Side-chain swaps in a minibinder against a Shewanella AtpZ/AtpI family protein

The surface covered by the binder was a long, mostly helical stretch of an AtpZ/AtpI family protein from Shewanella. Aliphatic side chains ran along much of it, several aromatic rings gathered near a loop at one end, and a few charged groups lay among them.

The target had this sequence: MSANEQVELAAVKRSMVMTQVVGLPGTIMIGFGIYGLWGYGRELHSFLADPINCYGLLAVGGLIALWESIKIIKLAKRRKQLEDQLAK

The starting minibinder, 89 residues long, had this one: SPAAEAIERFLRTLERIDRDPDLSPREAALEAVRAYLATAEVVVEEVFEAEEEGEGEEEEEEEIEEAVFALHVLPLLAPLVLFLRRLRQ

Here is the predicted structure of the unmutated complex.
């Protein structure tokens, strides 16, 4: 029982880290979209000079970030449950 | 740990870019992007190495978790720093 919960806790911790790694491209896209919309994107790349492209980055990056956030919240709740159970 | 040190190095690099009056806006942005990608590579590589080894020390795991979280903050912080730097010039 306790050994199974410890194994699950380790798996949840790994899943939280890996989910964030998989979600990094989304956050990076948001950063580029914000930078481009502030009017300075053309200096970095011509793609960022077009506001439509910057909004596209925010939309796609935002969807990825939303997925990451939902998954992290679920994993964090499960992690807390397991930590509370192991503290008993 | 290498990941925590990489984050700290990135923050110092970003501060240097912010304070350097000789960097053009393009040079500052490119340097920030290159520094972030180098930082991300170190952190992500350490994540995969930790996964291959199974479980490391508890303190090292915590530093990796913090570093990965920081990688999400920095793509938002860096554009802000560059934006504010541009306004001062």
């Amino acid at each position: 029982m306790s050994a199974n919960e410890q194994v699950e806790l380790a798996a949840v911790k790994r899943s939280m880290v890996m989910t964030q790694v998989v979600g990094l491209p989304g956050t990076i896209m948001i950063g580029f979209g914000i930078y481009g919309l502030w009017g300075y994107g053309r200096e970095l790349h011509s793609f960022l000079a077009d506001p439509i492209n910057c909004y596209g980055l925010l939309a796609v990056g935002g969807l990825i970030a939303l997925w990451e956030s939902i998954k992290i919240i679920k994993l964090a709740k499960r992690r807390k449950q397991l930590e509370d159970q192991l503290a008993k | 740990s290498p990941a925590a040190e990489a984050i700290e190095r990135f923050l110092r690099t970003l501060e240097r870019i912010d304070r350097d009056p000789d960097l053009s806006p393009r040079e500052a942005a490119l340097e920030a992007v290159r520094a972030y990608l180098a930082t991300a590579e170190v952190v992500v590589e350490e994540v995969f190495e930790a996964e291959e080894e199974g479980e490391g020390e508890e303190e090292e795991e915590e530093e990796i978790e913090e570093a990965v979280f920081a990688l999400h903050v920095l793509p938002l912080l860096a554009p802000l720093v560059l934006f504010l730097r541009r306004l001062r010039q």

All structures here were computed, and every effect on binding is an estimate drawn from them that no experiment has tested.

At the start, the binder's second helix laid hydrophobic side chains along the target from Val17 to Leu44. Its third helix ran from target Gln20 to Tyr40 and formed salt bridges with target Arg79 and Glu43. A script made swaps in the binder, each time beginning from the working design, meaning the best one so far, and each result was compared with that design.

The first design combined Val44Tyr in the second helix with Phe69Leu in the third. Predicted affinity decreased sharply. Binder Val44 had rested against target Val21, while Phe69 had only grazed target Gln20. The variant could not be placed reliably on the target, so there were no new contacts to show which swap was responsible.

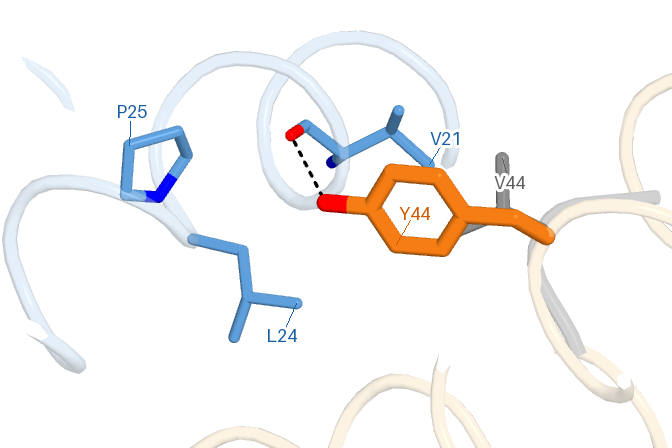
Val44Tyr is shown with the old side chain in gray, the new one in orange, and target Val21, Leu24 and Pro25 in blue. In every panel, a dashed line is a polar contact in that particular model; only those that persist from model to model count as bonds in the text.

Next came Arg26Leu and Val47Ile, at opposite ends of the second helix, and the calculation strongly disfavored them. Binder Arg26 had hydrogen-bonded to the backbone of target Glu43, and Val47 had touched target Val17 and Val21. A leucine side chain cannot donate that hydrogen bond, which may have mattered, but no dependable arrangement of the complex emerged.

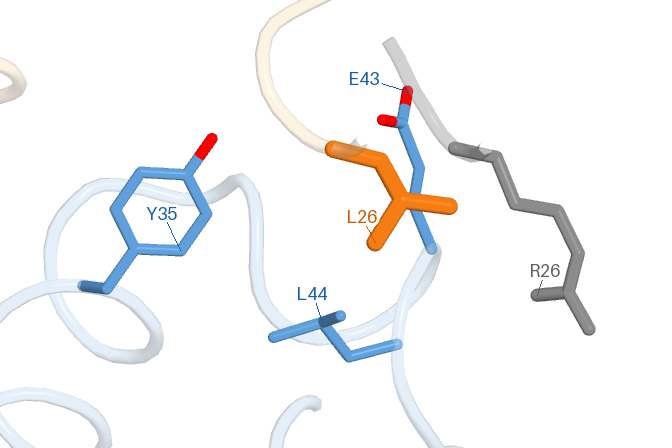
Arg26Leu is shown with target Tyr35, Glu43 and Leu44.

With Ala29Val and Val44Pro, both in the second helix, predicted affinity fell steeply. The alanine had sat against target Tyr35 and the valine against target Val21, and the new contacts were uncertain. Proline within a helix removes a backbone hydrogen bond, and valine needs more room than alanine, so either swap could have disturbed the fit.

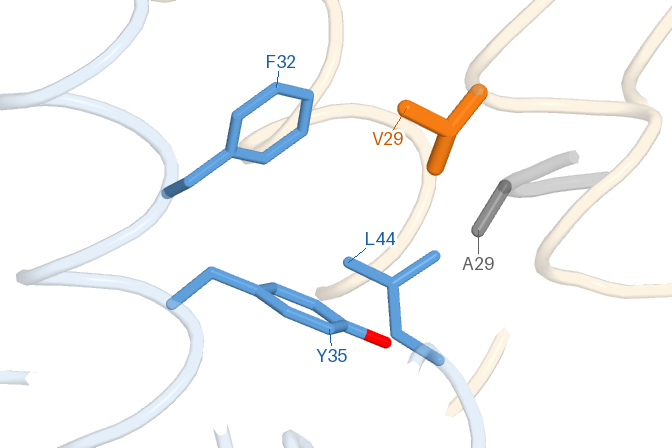
Ala29Val appears beside target Phe32, Tyr35 and Leu44.

The fourth design paired Ala29Lys with Glu65Asp in the third helix. It was heavily disfavored, and its position on the target was unresolved. Lysine put a long, charged side chain where a methyl group had met target Tyr35, while aspartate shortened the side chain that had formed a salt bridge with target Arg79. Both were plausible costs.

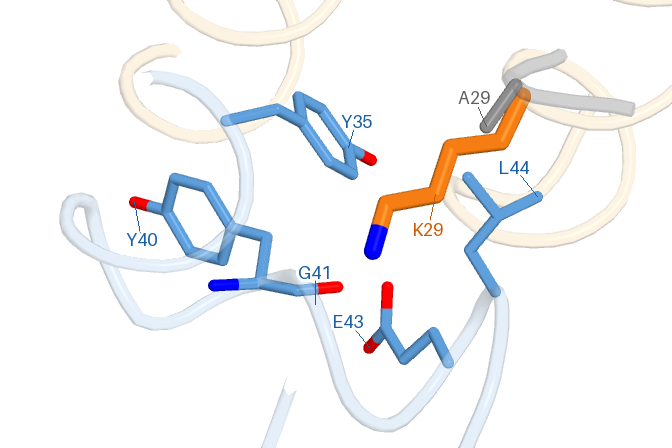
Ala29Lys is laid onto the earlier design's pose, near target Tyr35, Tyr40, Glu43 and Leu44.

Glu65Asp was then tried with Leu87Phe, near the binder's C terminus, and predicted affinity decreased greatly. Binder Asp65 lost the salt bridge to target Arg79 and merely brushed target Val17. Leu87 had lightly touched target Tyr40, whereas the phenylalanine found no lasting partner. Aspartate keeps glutamate's charge but is one methylene shorter, suggesting that reach mattered, although the two swaps were not separated.

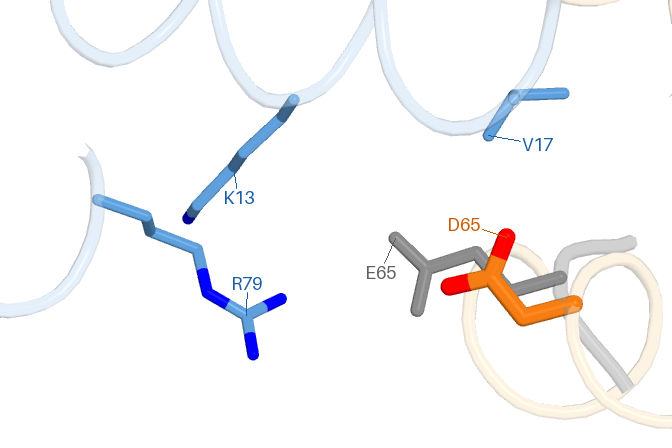
Glu65Asp is shown with target Lys13, Val17 and Arg79.

Leu71Phe and Arg86Met, both in the third helix, were strongly disfavored by the calculation. Binder Leu71 had lain against target Leu24, and Arg86 had leaned on target Tyr40 while pairing with target Glu43. The swaps added bulk at the first site and removed a charge at the second. Without a trustworthy model of the complex, their shares of the loss were unknown.

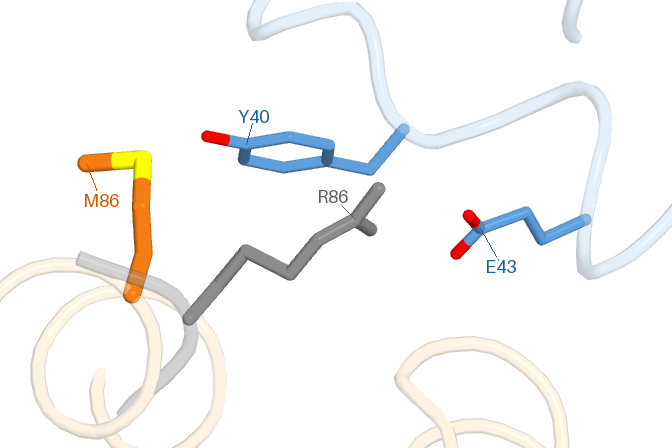
Arg86Met is superimposed on the earlier design's pose, with target Tyr40 and Glu43.

The seventh design joined Phe48Val to Arg86Met and gave a large decrease in predicted affinity. Binder Phe48, late in the second helix, had covered target Met18, which a smaller valine might not reach. Methionine again could not keep the salt bridge to target Glu43. These remained guesses, because the binder found no settled placement.

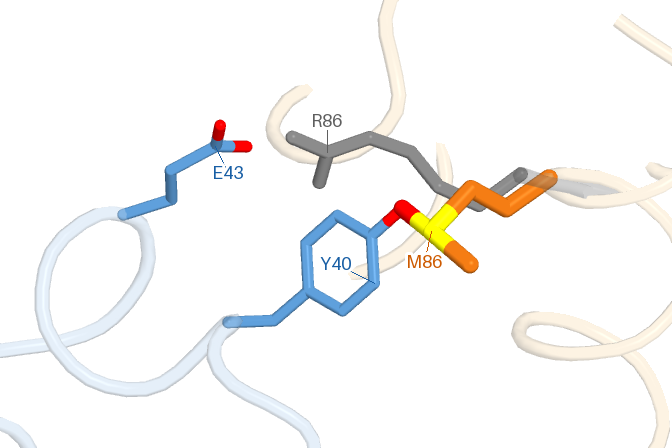
Arg86Met appears with target Tyr40 and Glu43.

Val68Leu and Phe83Ile came next, both in the third helix. Predicted affinity increased. Binder Val68 had contacted target Gln20, and the longer leucine kept that contact while reaching target Val17. Phe83 had rested on target Trp38 and Tyr40, whereas isoleucine sat against target Trp38 and Gly39. Between the two sites, binder Leu76 gained a contact with target Ile30. The pair may have let the helix settle more closely along this nonpolar surface, though neither swap could be credited alone. Both entered the working design.

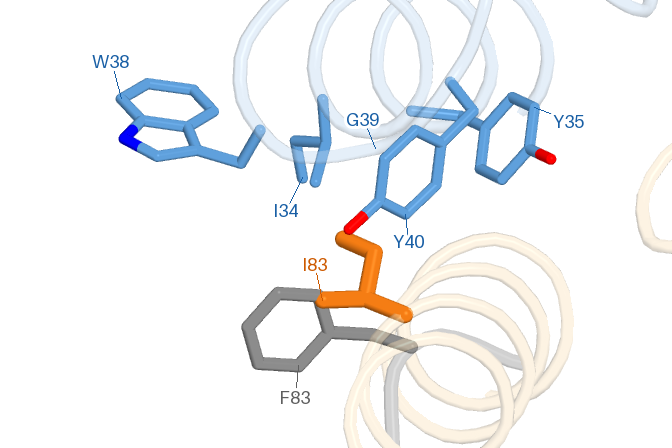
Phe83Ile is shown among target Ile34, Tyr35, Trp38, Gly39 and Tyr40.

On that new background, Phe10Leu and Leu14Ile in the first helix lowered predicted affinity by a wide margin. Neither position made a stable contact with the target before or after. Even so, binder His72 lost its hydrogen bond to the backbone of target Gln20, and binder Pro75 lost touch with target Ile28. Altered packing within the binder may have shifted the helix carrying those residues.

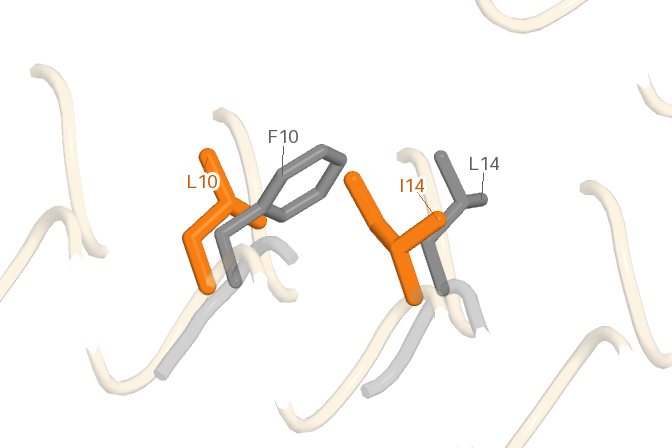
Phe10Leu and Leu14Ile are shown, with no target residue close enough to be drawn.

The tenth design made the neighboring swaps Arg86Ala and Leu87Arg, and the calculation favored it. Alanine kept the contact with target Tyr40 but gave up the salt bridge to target Glu43. The new arginine, replacing a leucine that had scarcely met the target, hydrogen-bonded to the backbone of target Trp38. Elsewhere, binder Pro25 gained target Tyr40, and binder Pro79 lost target Tyr35. Carbonyls at the end of a helix often have room for a hydrogen-bond donor, which may explain why arginine suited this spot. The old salt bridge was dispensable in this combination, and both swaps were carried forward.

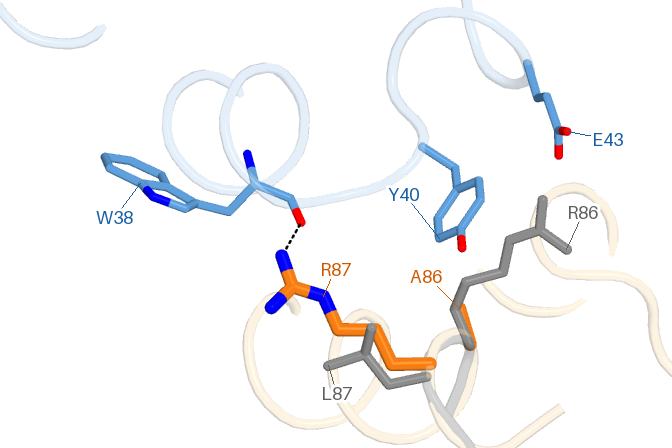
Arg86Ala and Leu87Arg appear with target Trp38, Tyr40 and Glu43.

Ala40Val and Val44Tyr, one turn apart on the second helix, brought an increase in predicted affinity. Binder Ala40 had made no persistent contact, but valine reached target Leu24. The tyrosine retained its predecessor's contact with target Val21, hydrogen-bonded to that residue's backbone, and also touched target Leu24. Its ring offered a broad face to these aliphatic side chains, and its hydroxyl could serve a polar partner. The same tyrosine had been part of the strongly disfavored first design, so its effect probably depended on its surroundings, or had been masked by Phe69Leu. The working design took up both swaps.

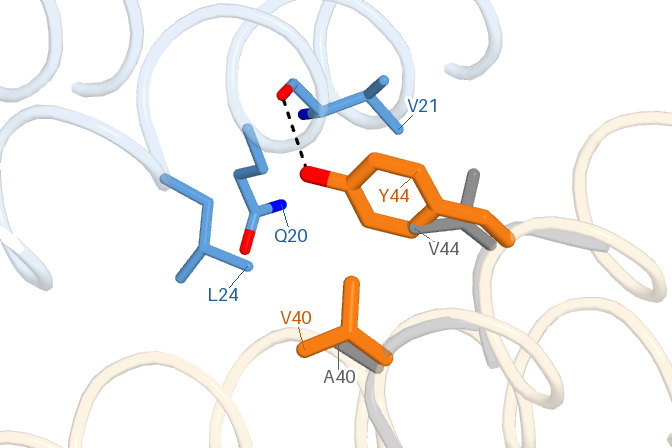
Val44Tyr and Ala40Val are shown with target Gln20, Val21 and Leu24.

Glu51Ala in the second helix and Leu71Ala in the third left predicted affinity about the same. Binder Glu51 had formed a salt bridge with target Arg14, and its replacement had no regular partner. At position 71, alanine still touched target Leu24, as leucine had. Unless opposing effects canceled, neither that bridge nor the full leucine side chain contributed much. The swaps were not kept.

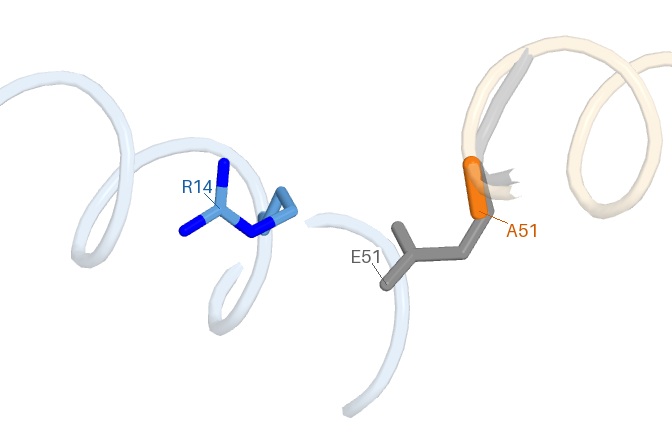
Glu51Ala appears beside target Arg14.

The thirteenth design carried Pro75Tyr and Ala86Arg, and it was disfavored by a large margin. Binder Pro75 had nestled against target Thr27 and Ile28, and Ala86 against target Tyr40. No reliable complex was obtained. Since arginine had occupied position 86 in earlier working designs, crowding by tyrosine was a natural suspect, but the restored arginine now also had a like charge next door in binder Arg87.

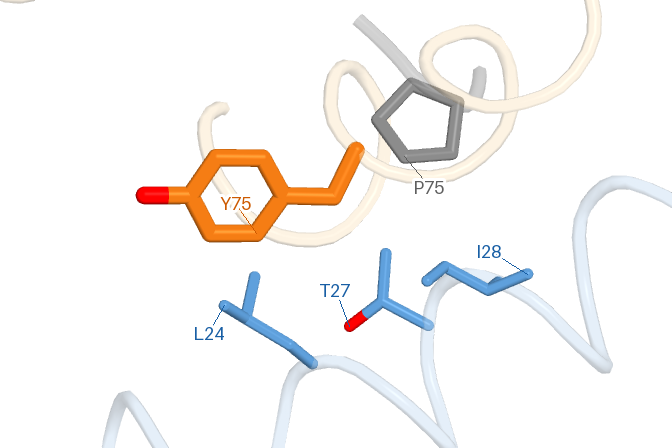
Pro75Tyr is shown with target Leu24, Thr27 and Ile28.

With Tyr44Arg and Glu51Arg, predicted affinity dropped sharply. Binder Arg44 kept none of the tyrosine's steady contacts with target Val21 and Leu24. Arg51 lay against target Met18 instead of pairing with target Arg14. A charged group was probably a poor match for the aliphatic patch, and the charge reversal at position 51 may have turned attraction into repulsion.

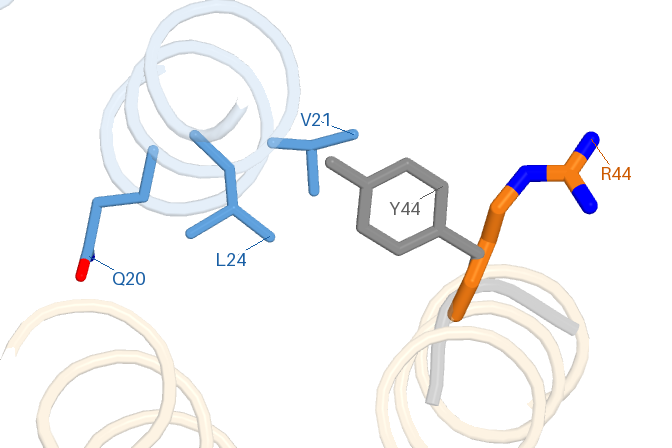
Tyr44Arg appears with target Gln20, Val21 and Leu24.

The calculation next assessed Leu76Thr with Ile83Leu, in the third helix, and strongly disfavored the pair. Binder Leu76 had covered target Thr27 and Ile30, and the smaller, more polar threonine held neither. At position 83, leucine kept target Tyr35 and Trp38 but traded target Gly39 for Tyr40. Binder Pro79 moved from target Gly31 to Tyr35, binder Leu82 lost that tyrosine, and binder Arg87 lost its backbone hydrogen bond to the target. Together, two modest swaps seemed to have displaced this end of the helix.

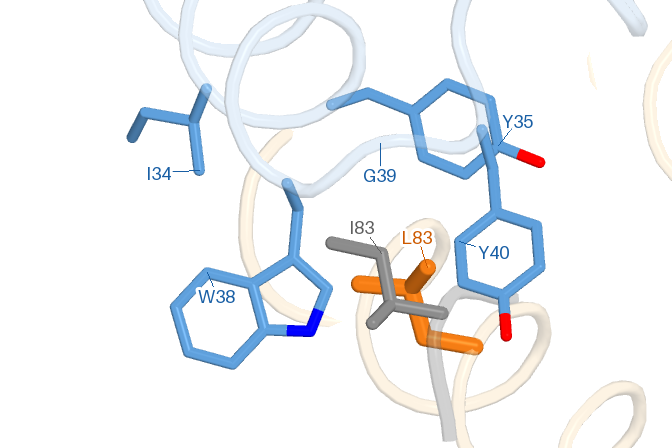
Ile83Leu is shown among target Ile34, Tyr35, Trp38, Gly39 and Tyr40.

Leu71Arg and Arg87Lys produced a steep decrease in predicted affinity. The first put a charge where leucine had met target Leu24. The second replaced the arginine that had bonded to the backbone of target Trp38 with a shorter donor. Either burying a charge or losing reach could have been costly, but the modeled placement was too uncertain to tell.

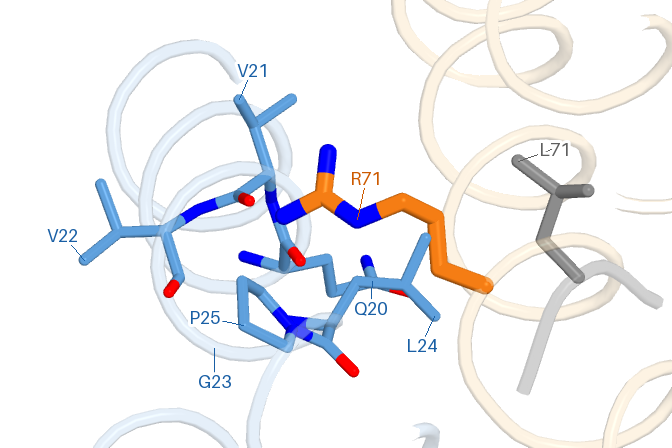
Leu71Arg is laid onto the earlier design's pose, alongside target Gln20 through Pro25.

Glu61Gln and Leu82His, far apart on the third helix, were heavily disfavored. Glutamine gave up the salt bridge to target Lys13 and only skimmed that region. Histidine kept leucine's contact with target Tyr35 and added a hydrogen bond to it. Elsewhere, binder Val47 and Leu68 gained target Val21, and binder His72 took over target Thr27 from Pro75, while binder Pro25 and Ala29 lost target Tyr40 and Tyr35, respectively. The missing charge may have mattered, but this mixture of gains and losses did not clearly explain so large a decrease.

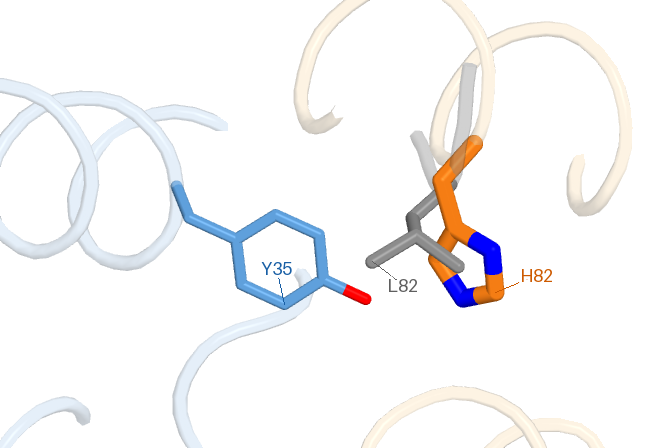
Leu82His appears beside target Tyr35.

The eighteenth design placed His72Phe and Pro75Lys in the middle of the third helix. Predicted affinity decreased greatly, and no convincing arrangement was found. Binder His72 had touched target Gln20 and Leu24 and hydrogen-bonded to target Glu68, a bond that phenylalanine's ring cannot make. Lysine brought length and charge to proline's place against target Thr27 and Ile28. Either mismatch might have accounted for the result.

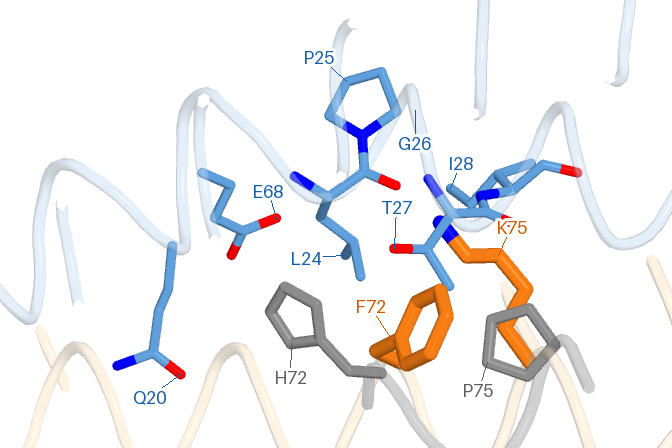
Pro75Lys and His72Phe are superimposed on the earlier design's pose, near target Gln20, Leu24, Thr27, Ile28 and Glu68.

The best design overall was therefore the eleventh, which carried Ala40Val, Val44Tyr, Val68Leu, Phe83Ile, Arg86Ala and Leu87Arg. The calculation favored it far above the starting design and modeled its interface with confidence.

Its sequence was: SPAAEAIERFLRTLERIDRDPDLSPREAALEAVRAYLATVEVVYEEVFEAEEEGEGEEEEEEEIEEALFALHVLPLLAPLVLILRARRQ

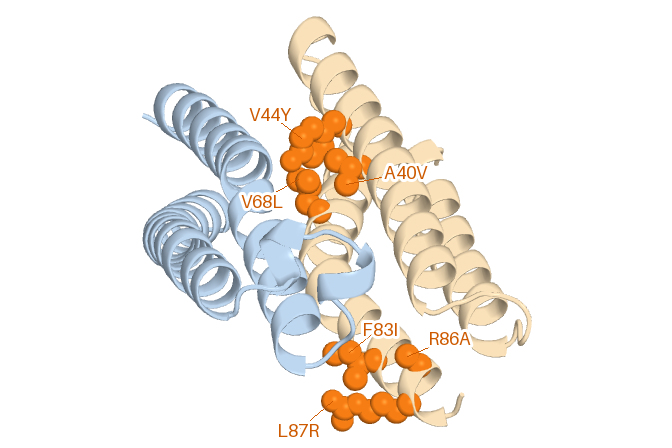
The whole final complex is shown with the target in pale blue, the binder in pale orange, and the side chains that differ from the start as orange spheres.

For this target, the predictions favored two helices presenting a largely nonpolar face. Binder Val40, Tyr44 and Leu68 covered the stretch around target Val17, Val21 and Leu24, with the tyrosine adding a backbone hydrogen bond. In the middle, the favored design kept a hydrogen-bonding histidine at binder position 72, a compact proline at 75 and a hydrophobic leucine at 76. At the target's aromatic end, it had small alanines at binder positions 29 and 86, aliphatic side chains at 82 and 83, and arginines at 26 and 87 that reached the target's backbone. Binder glutamates at 61 and 65 paired with target Lys13 and Arg79, whereas positions 51 and 71 together tolerated alanine.

Because the swaps came in pairs, these preferences for single positions remained inferences. With that caution, the predictions argued against positive charges facing the nonpolar stretch at binder positions 29, 44, 71 or 75, large rings at 71 or 75, and proline at 44. They also favored leaving the glutamates at 61 and 65 at full length and charge, and preserving the first helix's hydrophobic residues at 10 and 14, which appeared to support the interface from behind.